Tuning a minibinder against a Microcystis glycosyltransferase

The target is a glycosyltransferase family A protein from Microcystis aeruginosa, or possibly one domain of it. The site consists of a helix, the beta strand that follows it and the surrounding loops.

Target sequence: MLASFNQPILSIVSPTIGNFSGYWLQQLLSVQGNVEFILVYPPGTTAAFIADPRVKILYSLYKGETPQRAFGLMNATGQYILALDDDDFVHPDVVSHIPHPQLSHKLSPSRDLSKNT

Starting minibinder, 64 residues: MDRYIFIIKNDPDESLEERMEQVAYGLARYDAEKRGDTNPDNKSDFKAVKDFIKKIFQEVLKNQ

Co-folded model of the target and the binder:
Amino acid sequence: MLASFNQPILSIVSPTIGNFSGYWLQQLLSVQGNVEFILVYPPGTTAAFIADPRVKILYSLYKGETPQRAFGLMNATGQYILALDDDDFVHPDVVSHIPHPQLSHKLSPSRDLSKNT
Amino acid sequence: MDRYIFIIKNDPDESLEERMEQVAYGLARYDAEKRGDTNPDNKSDFKAVKDFIKKIFQEVLKNQ
């Protein structure tokens, strides 16, 4: 649990149903700094455990990308809040570029470079 | 691929209504660009998203 003085610089809000690739998650967690990663699942699902303490799992009231994204955006606590789909990427140094962040190249969610598992 | 980068400054002094306006505006833009909509002055979309955000925010508070 973060103390009140340890507000994240950036909240990254990602609606998901949990079908993101391991590569996407690895790239997301490569983001450096005081960041919270808010993954918003629809009601009635169970998120897999993620062993990064910056990750927060929320369950929205309504399924759908827009309701899930809205739920995360309204609950985010960072100084800046960024929407990121679970098939989009940001550079690991994105915090140093606020307020002018840059997206990296998008990869298809069904393509997984770590597929050897 | 070109995506609208949706980022909000979270100002602790903003009113609840101001926060909802910022989120609604950004979501309307984000959703429009995701579906390829080229109508930049679609006021009905912004109003619809704003009303939707007001509903969601009230439901979030009740469900805590």

The binder lays its own strand alongside target residues Tyr80 to Ala83 and sets two helices against the target helix, around Thr66 to Met74. All structures and binding effects described here come from computation, not experiment. Each trial mutates the parent sequence, meaning the best binder so far, and is compared with it.

1. What does Lys9Glu/Tyr30Phe do? The pair is predicted to be harmful, so the starting design remains the parent. There, Lys9 on the binder's strand rests against target Tyr80, while Tyr30 in the first helix packs on target Arg69 and hydrogen bonds to target Asp85. The mutations reverse a charge and remove a hydroxyl, but the variant cannot be placed reliably, leaving the cause open.

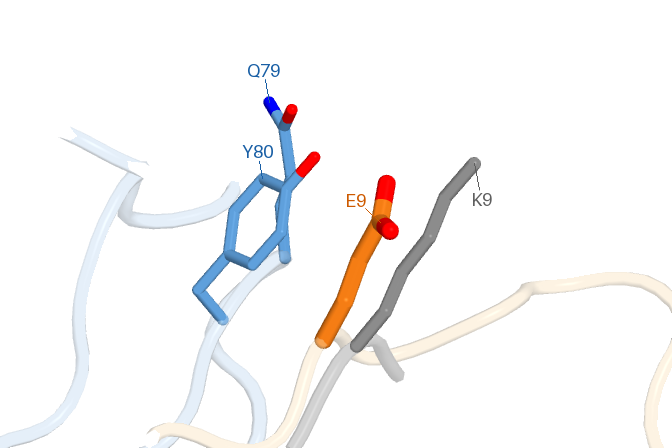
Lys9Glu laid onto the earlier pose near target Gln79 and Tyr80, with the old side chain gray, the new one orange and target residues blue. Throughout, dashed lines are the polar contacts of just the one model drawn; the description keeps to bonds found in a majority of the models.

2. How does Phe52Ile/Ile53Val fare in the second helix? It is predicted to be harmless, but brings no gain and is not kept. Ile52 covers target Pro67 as phenylalanine did, while the shorter Val53 only grazes target Ala70. Binder Gln22 picks up contacts with target Lys106 and Leu107, which may offset the trimming.

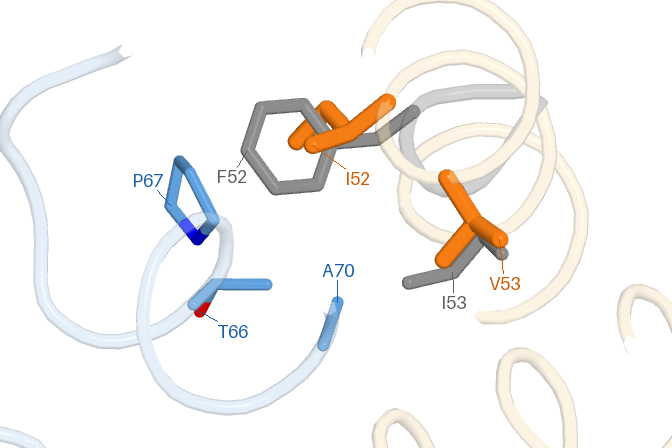
Phe52Ile/Ile53Val beside target Thr66, Pro67 and Ala70, with the old binder laid onto the new pose.

3. What comes of Ile5Thr/Lys9Gln/Glu59Gln? The predicted effect is neutral, and the parent stands. Loop position 5 skims target Leu82 with either side chain. As the pose shifts, position 9 trades its packing on target Tyr80 for a faint touch on target Gln79, and position 59, previously without a steady partner, meets target Leu61. The loss and the gain may cancel.

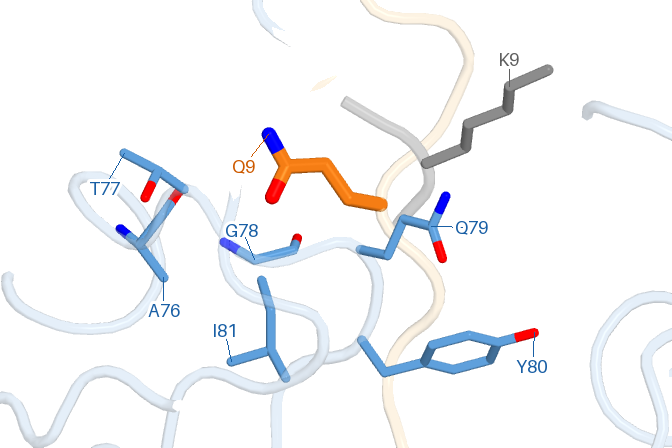
Lys9Gln beside the target stretch from Ala76 to Ile81.

4. Does Ile53Met change anything? Binding is expected to stay about the same, so isoleucine stays. The longer, flexible methionine keeps the contact with target Ala70 and extends to target Met74, while binder Arg3 adds packing on target Asp88. Together with the earlier valine, this suggests that position 53 accepts hydrophobic side chains of several sizes.

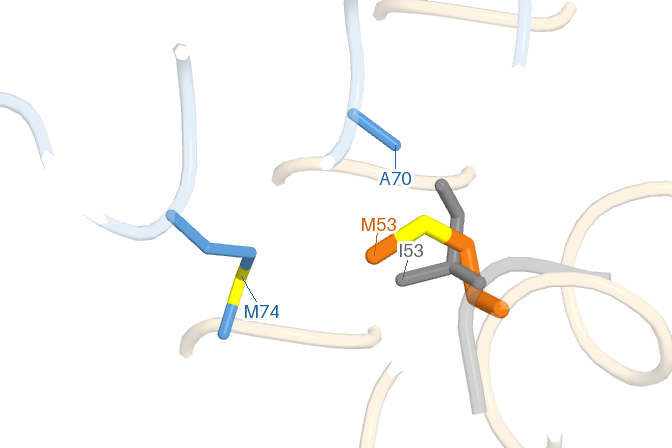
Ile53Met with target Ala70 and Met74, the old binder laid onto the new pose.

5. What about Phe6Ser/Arg19Ile/Phe57Met? This combination is expected to hurt and is discarded. In the parent, Phe6 packs on target Leu73 and Ala83, Arg19 hydrogen bonds to the backbone of target Leu73 and Ala76, and both Arg19 and Phe57 lean on target Met74. Serine offers little hydrophobic surface, and isoleucine has no side-chain hydrogen bond donor. Either could matter, but no trustworthy pose emerges to show which.

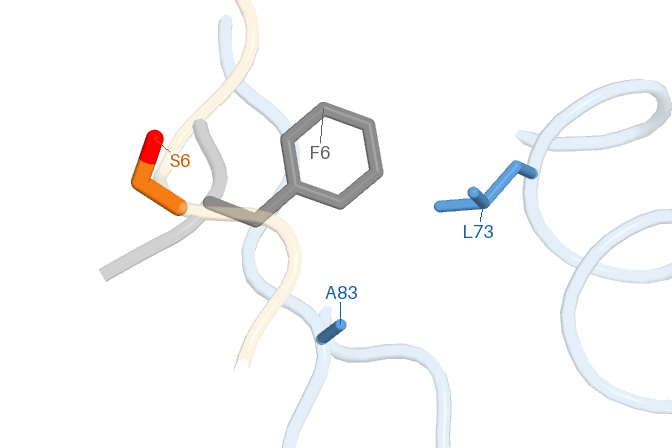
Phe6Ser with target Leu73 and Ala83.

6. How does Ile5Thr/Phe52Leu/Ile56Met compare? It is predicted to strengthen binding and becomes the parent. Leu52 reaches target Tyr62 and Thr66 as well as Pro67. Met56 retains target Tyr62 and Phe71 and adds Pro67 and Ala70, while binder Glu59 gains a hydrogen bond to target Tyr62. Thr5 makes no lasting contact, so the likeliest explanation is that flexible aliphatic side chains on the second helix fit this ring-rich patch more closely.

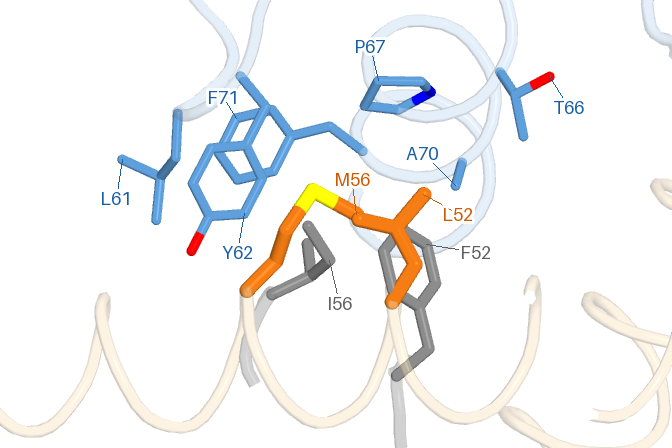
Ile56Met and Phe52Leu among target Leu61, Tyr62, Thr66, Pro67, Ala70 and Phe71.

7. What happens with Lys34Arg in the first helix? The swap is predicted to be harmless, with no benefit, and is set aside. Lys34 forms salt bridges with target Asp85 and Asp88. In a shifted pose, arginine pairs with target Glu65 and Asp85 but also sits near the positive target Arg69, so it seems mostly to exchange one acidic partner for another.

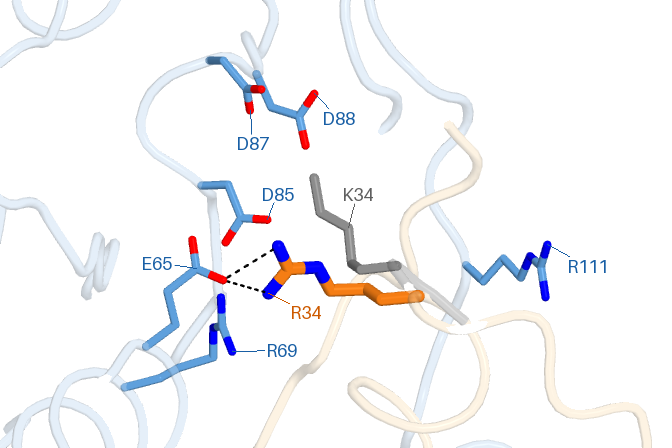
Lys34Arg with target Glu65, Arg69, Asp85 and Asp88.

8. What is the effect of Tyr4Leu/Val23Gln? The predicted effect is negative, and the parent is unchanged. Loop position 4 goes from no steady contact to brushing target Leu82. In the first helix, Val23 packs on target Leu73 and Met74; glutamine keeps Leu73 and hydrogen bonds to its backbone, but leaves Met74. The pose moves, and binder Arg19, Met20 and Ile53 also stop packing on target Met74. New contacts there from binder Met56 and an Arg19 hydrogen bond apparently cannot replace that hydrophobic cover.

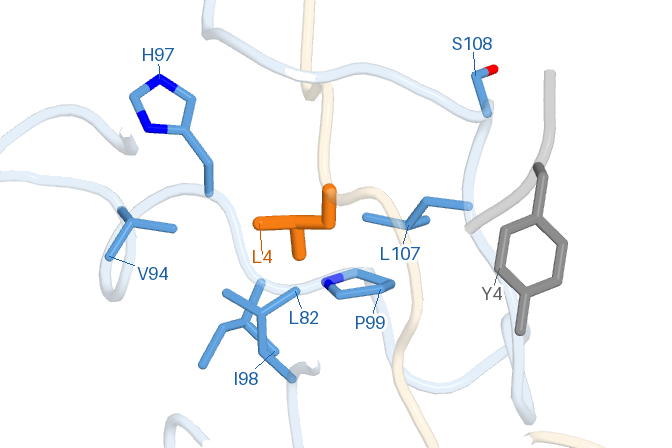
Tyr4Leu near target Leu82, Ile98 and Leu107, with the old binder laid onto the new pose.

9. Where does Arg3Gln/Lys9Arg/Met56His lead? The variant is expected to be a weaker binder and is dropped. Position 3 gives up a marginal touch on target His105, and Arg9 lies on target Tyr80 as lysine did. His56 gains packing and a backbone hydrogen bond at target Leu61 but loses target Ala70, while binder Leu52 and Glu59 both let go of target Tyr62. A rigid, polar ring may suit this patch less well than methionine.

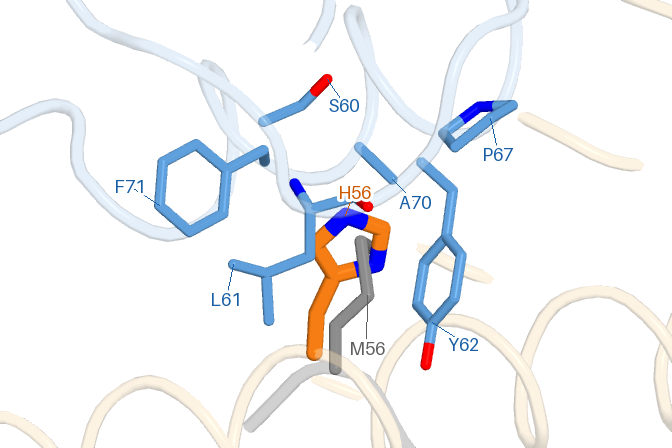
Met56His with target Leu61, Tyr62, Pro67, Ala70 and Phe71.

10. And Arg3Lys alone? No real change in binding is predicted, so the parent keeps arginine. This loop residue goes from grazing target His105 to packing against target Asp88. The charge is preserved, and the new contact seems to count for little by itself.

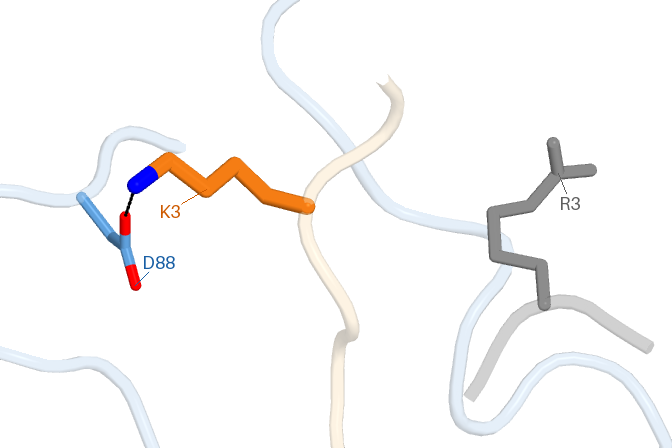
Arg3Lys beside target Asp88, with the old binder laid onto the new pose.

11. How does Leu27Lys/Tyr30Phe/Val60Leu turn out? It is predicted to weaken binding and is not adopted. Leu27, in the first helix, covers target Thr66, Arg69, Ala70 and Leu73. Lysine finds a salt bridge with target Asp85, but abandons most of that surface and brings a positive charge close to target Arg69. As the pose shifts, position 30 moves from target Arg69 and Ala83 to Asp88, and binder Phe6 and Arg19 lose target Leu73. Position 60 stays peripheral. Charging a hydrophobic contact is a plausible cause, though not an isolated one.

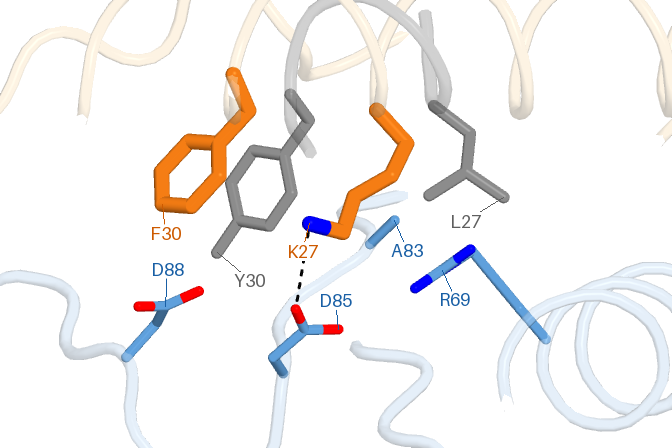
Leu27Lys/Tyr30Phe with target Arg69, Ala83, Asp85 and Asp88, the old binder laid onto the new pose.

12. What does Arg3Lys/Phe6Leu/Tyr30Trp bring? The set is predicted to be helpful and is carried forward. Lys3 forms a salt bridge with target Asp88 and a backbone hydrogen bond with target His105. Leu6 releases target Leu73 but packs on target Ala83 and pairs with its backbone, while binder Ile8 takes up target Leu73. Trp30 lays a broader ring on tyrosine's partners, target Arg69 and Ala83. Since Arg3Lys alone was neutral, the gain probably needs at least one of the other mutations.

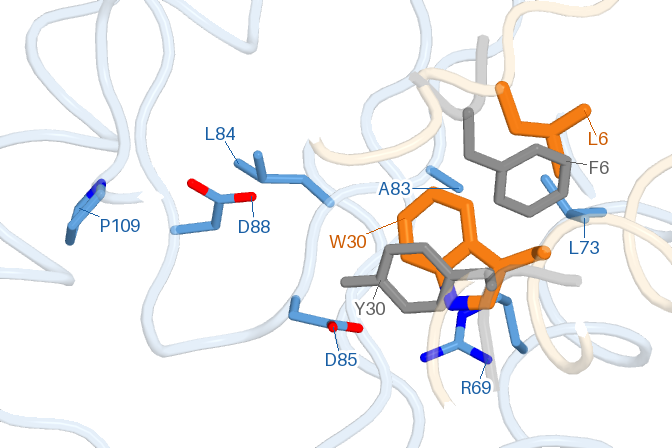
Phe6Leu and Tyr30Trp near target Arg69, Leu73, Ala83 and Asp85.

13. What follows from Lys9Gly/Asn10Trp/Lys55Leu? The predicted effect is strongly negative, and the parent stands. Gly9 has no side chain to lay on target Tyr80, and glycine tends to destabilize strands. Just past the strand, Trp10 keeps asparagine's backbone pairing with target Gln79, but loses the hydrogen bond to target Gly78 and the packing on target Ile81, reaching target Gln7 instead. Leu55 preserves the contact with target Tyr62. With the pose also shifting, a disturbed strand end seems the likeliest cause.

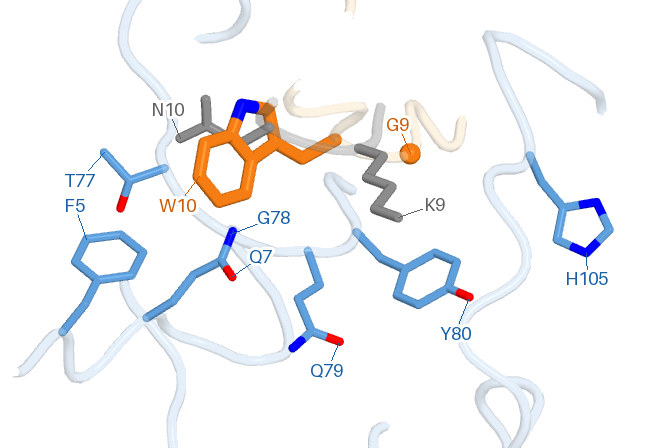
Asn10Trp and Lys9Gly near target Gln7, Gly78, Gln79 and Tyr80.

14. How about Val23Met/Met56Phe/Glu59Tyr? It is expected to hurt badly and is left behind. Met23 retains target Leu73 and Met74, and Phe56 adds target Leu61 and Ala70 to methionine's partners. However, Tyr59 exchanges glutamate's hydrogen bond to target Tyr62 for packing on target Phe71. Binder Arg19, Ile53 and Lys55 also lose their packing on target Met74, Ala70 and Tyr62, respectively. The larger side chains may crowd out their neighbors.

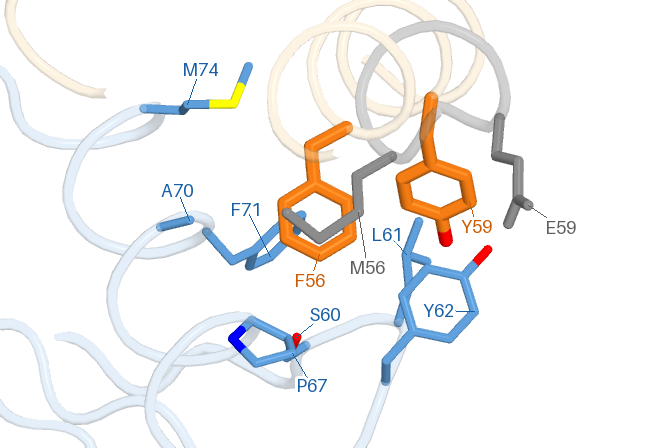
Met56Phe and Glu59Tyr among target Leu61, Tyr62, Pro67, Ala70 and Phe71.

15. What does Lys34Arg do in the current parent? Here it is expected to help, and it joins the parent sequence. Lysine bridges to target Glu65 and Asp85, arginine only to Asp85, and both lie near target Arg69. These contacts do not explain the gain. The same mutation was neutral before, so its value may depend on intervening changes, such as Trp30 one helical turn away.

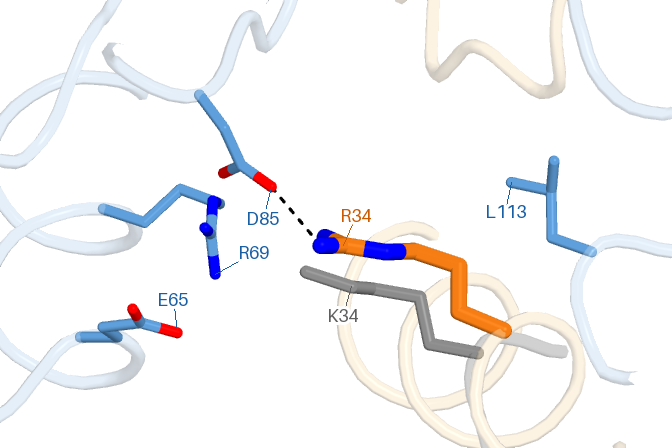
Lys34Arg with target Glu65, Arg69 and Asp85.

16. What results from Leu27Phe/Glu59Lys? The pair is predicted to be harmful and is not kept. Phe27 holds target Arg69, Ala70 and Leu73 and adds Thr66, but nearby binder Asp31 loses its hydrogen bond to target Thr66 and its salt bridge with target Arg69. The ring may be displacing these polar links. Lys59 also loses glutamate's contact with target Leu61, so either mutation could be responsible.

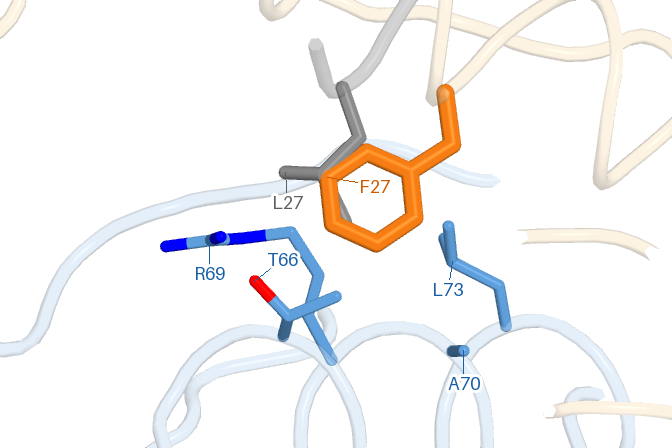
Leu27Phe with target Thr66, Arg69, Ala70 and Leu73.

17. How does the strand take Ile7Phe? This variant is expected to be a weaker binder, so Ile7 remains. Both side chains pack on target Tyr80, but phenylalanine trades target Pro99 and Leu107 for Leu82 and Ile98. The contacts alone give no clear reason for the decline; isoleucine's compact, beta-branched shape may better suit the strand.

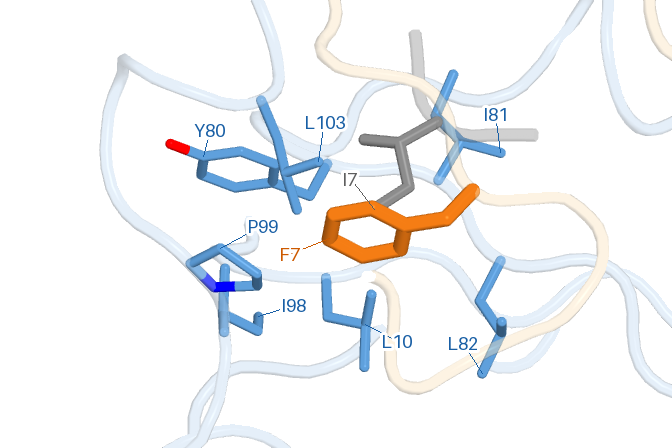
Ile7Phe with target Tyr80, Leu82, Ile98 and Pro99.

18. What is the result of Ile8Leu/Glu33Leu? The predicted effect is positive, making this the new parent. On the strand, Leu8 preserves the backbone hydrogen bonding with target Ile81 but no longer packs on target Leu73. Position 33 in the first helix has no steady partner on the target before or after. The contacts leave the gain unexplained, and it may arise within the binder's own fold.

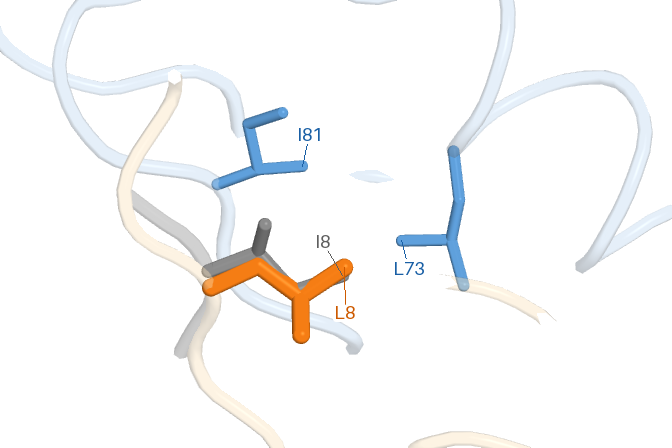
Ile8Leu with target Leu73 and Ile81.

19. What does Asn10Ile/Phe57His do? It is predicted to strengthen binding, and both mutations are kept. Ile10 gives up the hydrogen bond to target Gly78, retains the backbone pairing and packing with target Gln79, and adds packing on target Ile81. His57 loses phenylalanine's contact with target Met74, while binder Ile7 gains target Leu82 and binder Met56 gains target Ala70. A snugger hydrophobic fit at the strand's end is a reasonable guess, though the mutations were not tried separately.

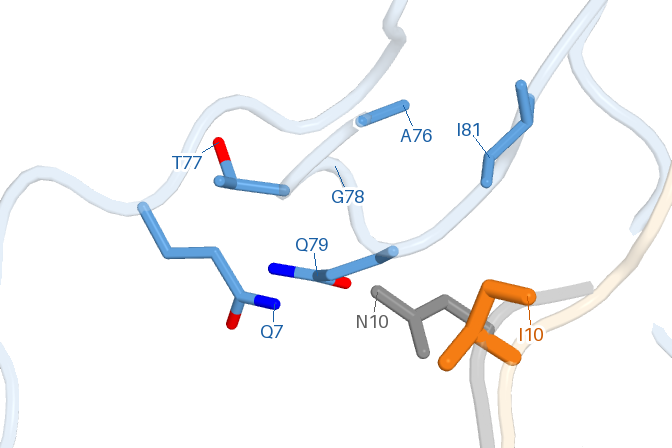
Asn10Ile near target Gly78, Gln79 and Ile81.

The design from trial 19 is the best overall. It is predicted to bind far more strongly than the start, with a confidently modelled interface.

Its sequence: MDKYTLILKIDPDESLEERMEQVAYGLARWDALRRGDTNPDNKSDFKAVKDLIKKMHQEVLKNQ

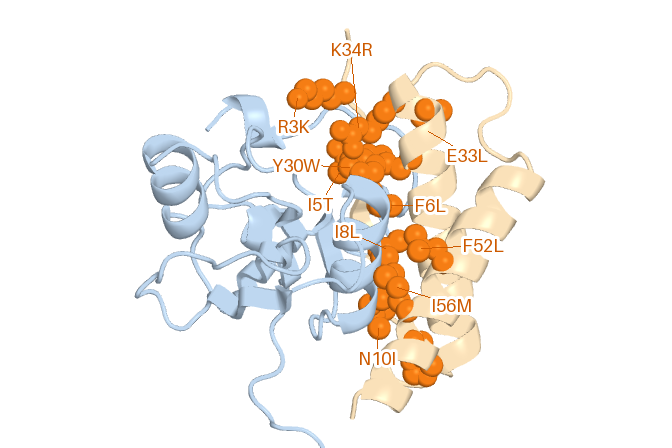
The whole final complex, with the target pale blue, the binder pale orange and side chains that differ from the start as orange spheres.

So what does this target want? The predictions favor a binder strand whose backbone pairs with target Gln79, Ile81 and Ala83, using aliphatic residues: Leu6, Ile7, Leu8 and Ile10. On the binder's first helix, they favor hydrophobic Met20, Val23 and Leu27 over target Ala70, Leu73 and Met74, and a broad ring, Trp30, against target Arg69. On the second, flexible Leu52 and Met56 fit the target patch around Tyr62, Pro67 and Phe71, while position 53 is more forgiving.

Polar contacts frame this core. Binder Arg19 bonds to the target backbone, Asp31 to target Thr66 and Arg69, and Glu59 to target Tyr62, while positive side chains at binder positions 3 and 34 meet target Asp88 and Asp85.

The clearest single thing to avoid is phenylalanine at binder position 7. With less certainty, because these mutations came in groups, the predictions also disfavor polar residues at 6, 23 and 27, rings at 27, 56 and 59, phenylalanine at 30, glycine or glutamate at 9, and tryptophan at 10.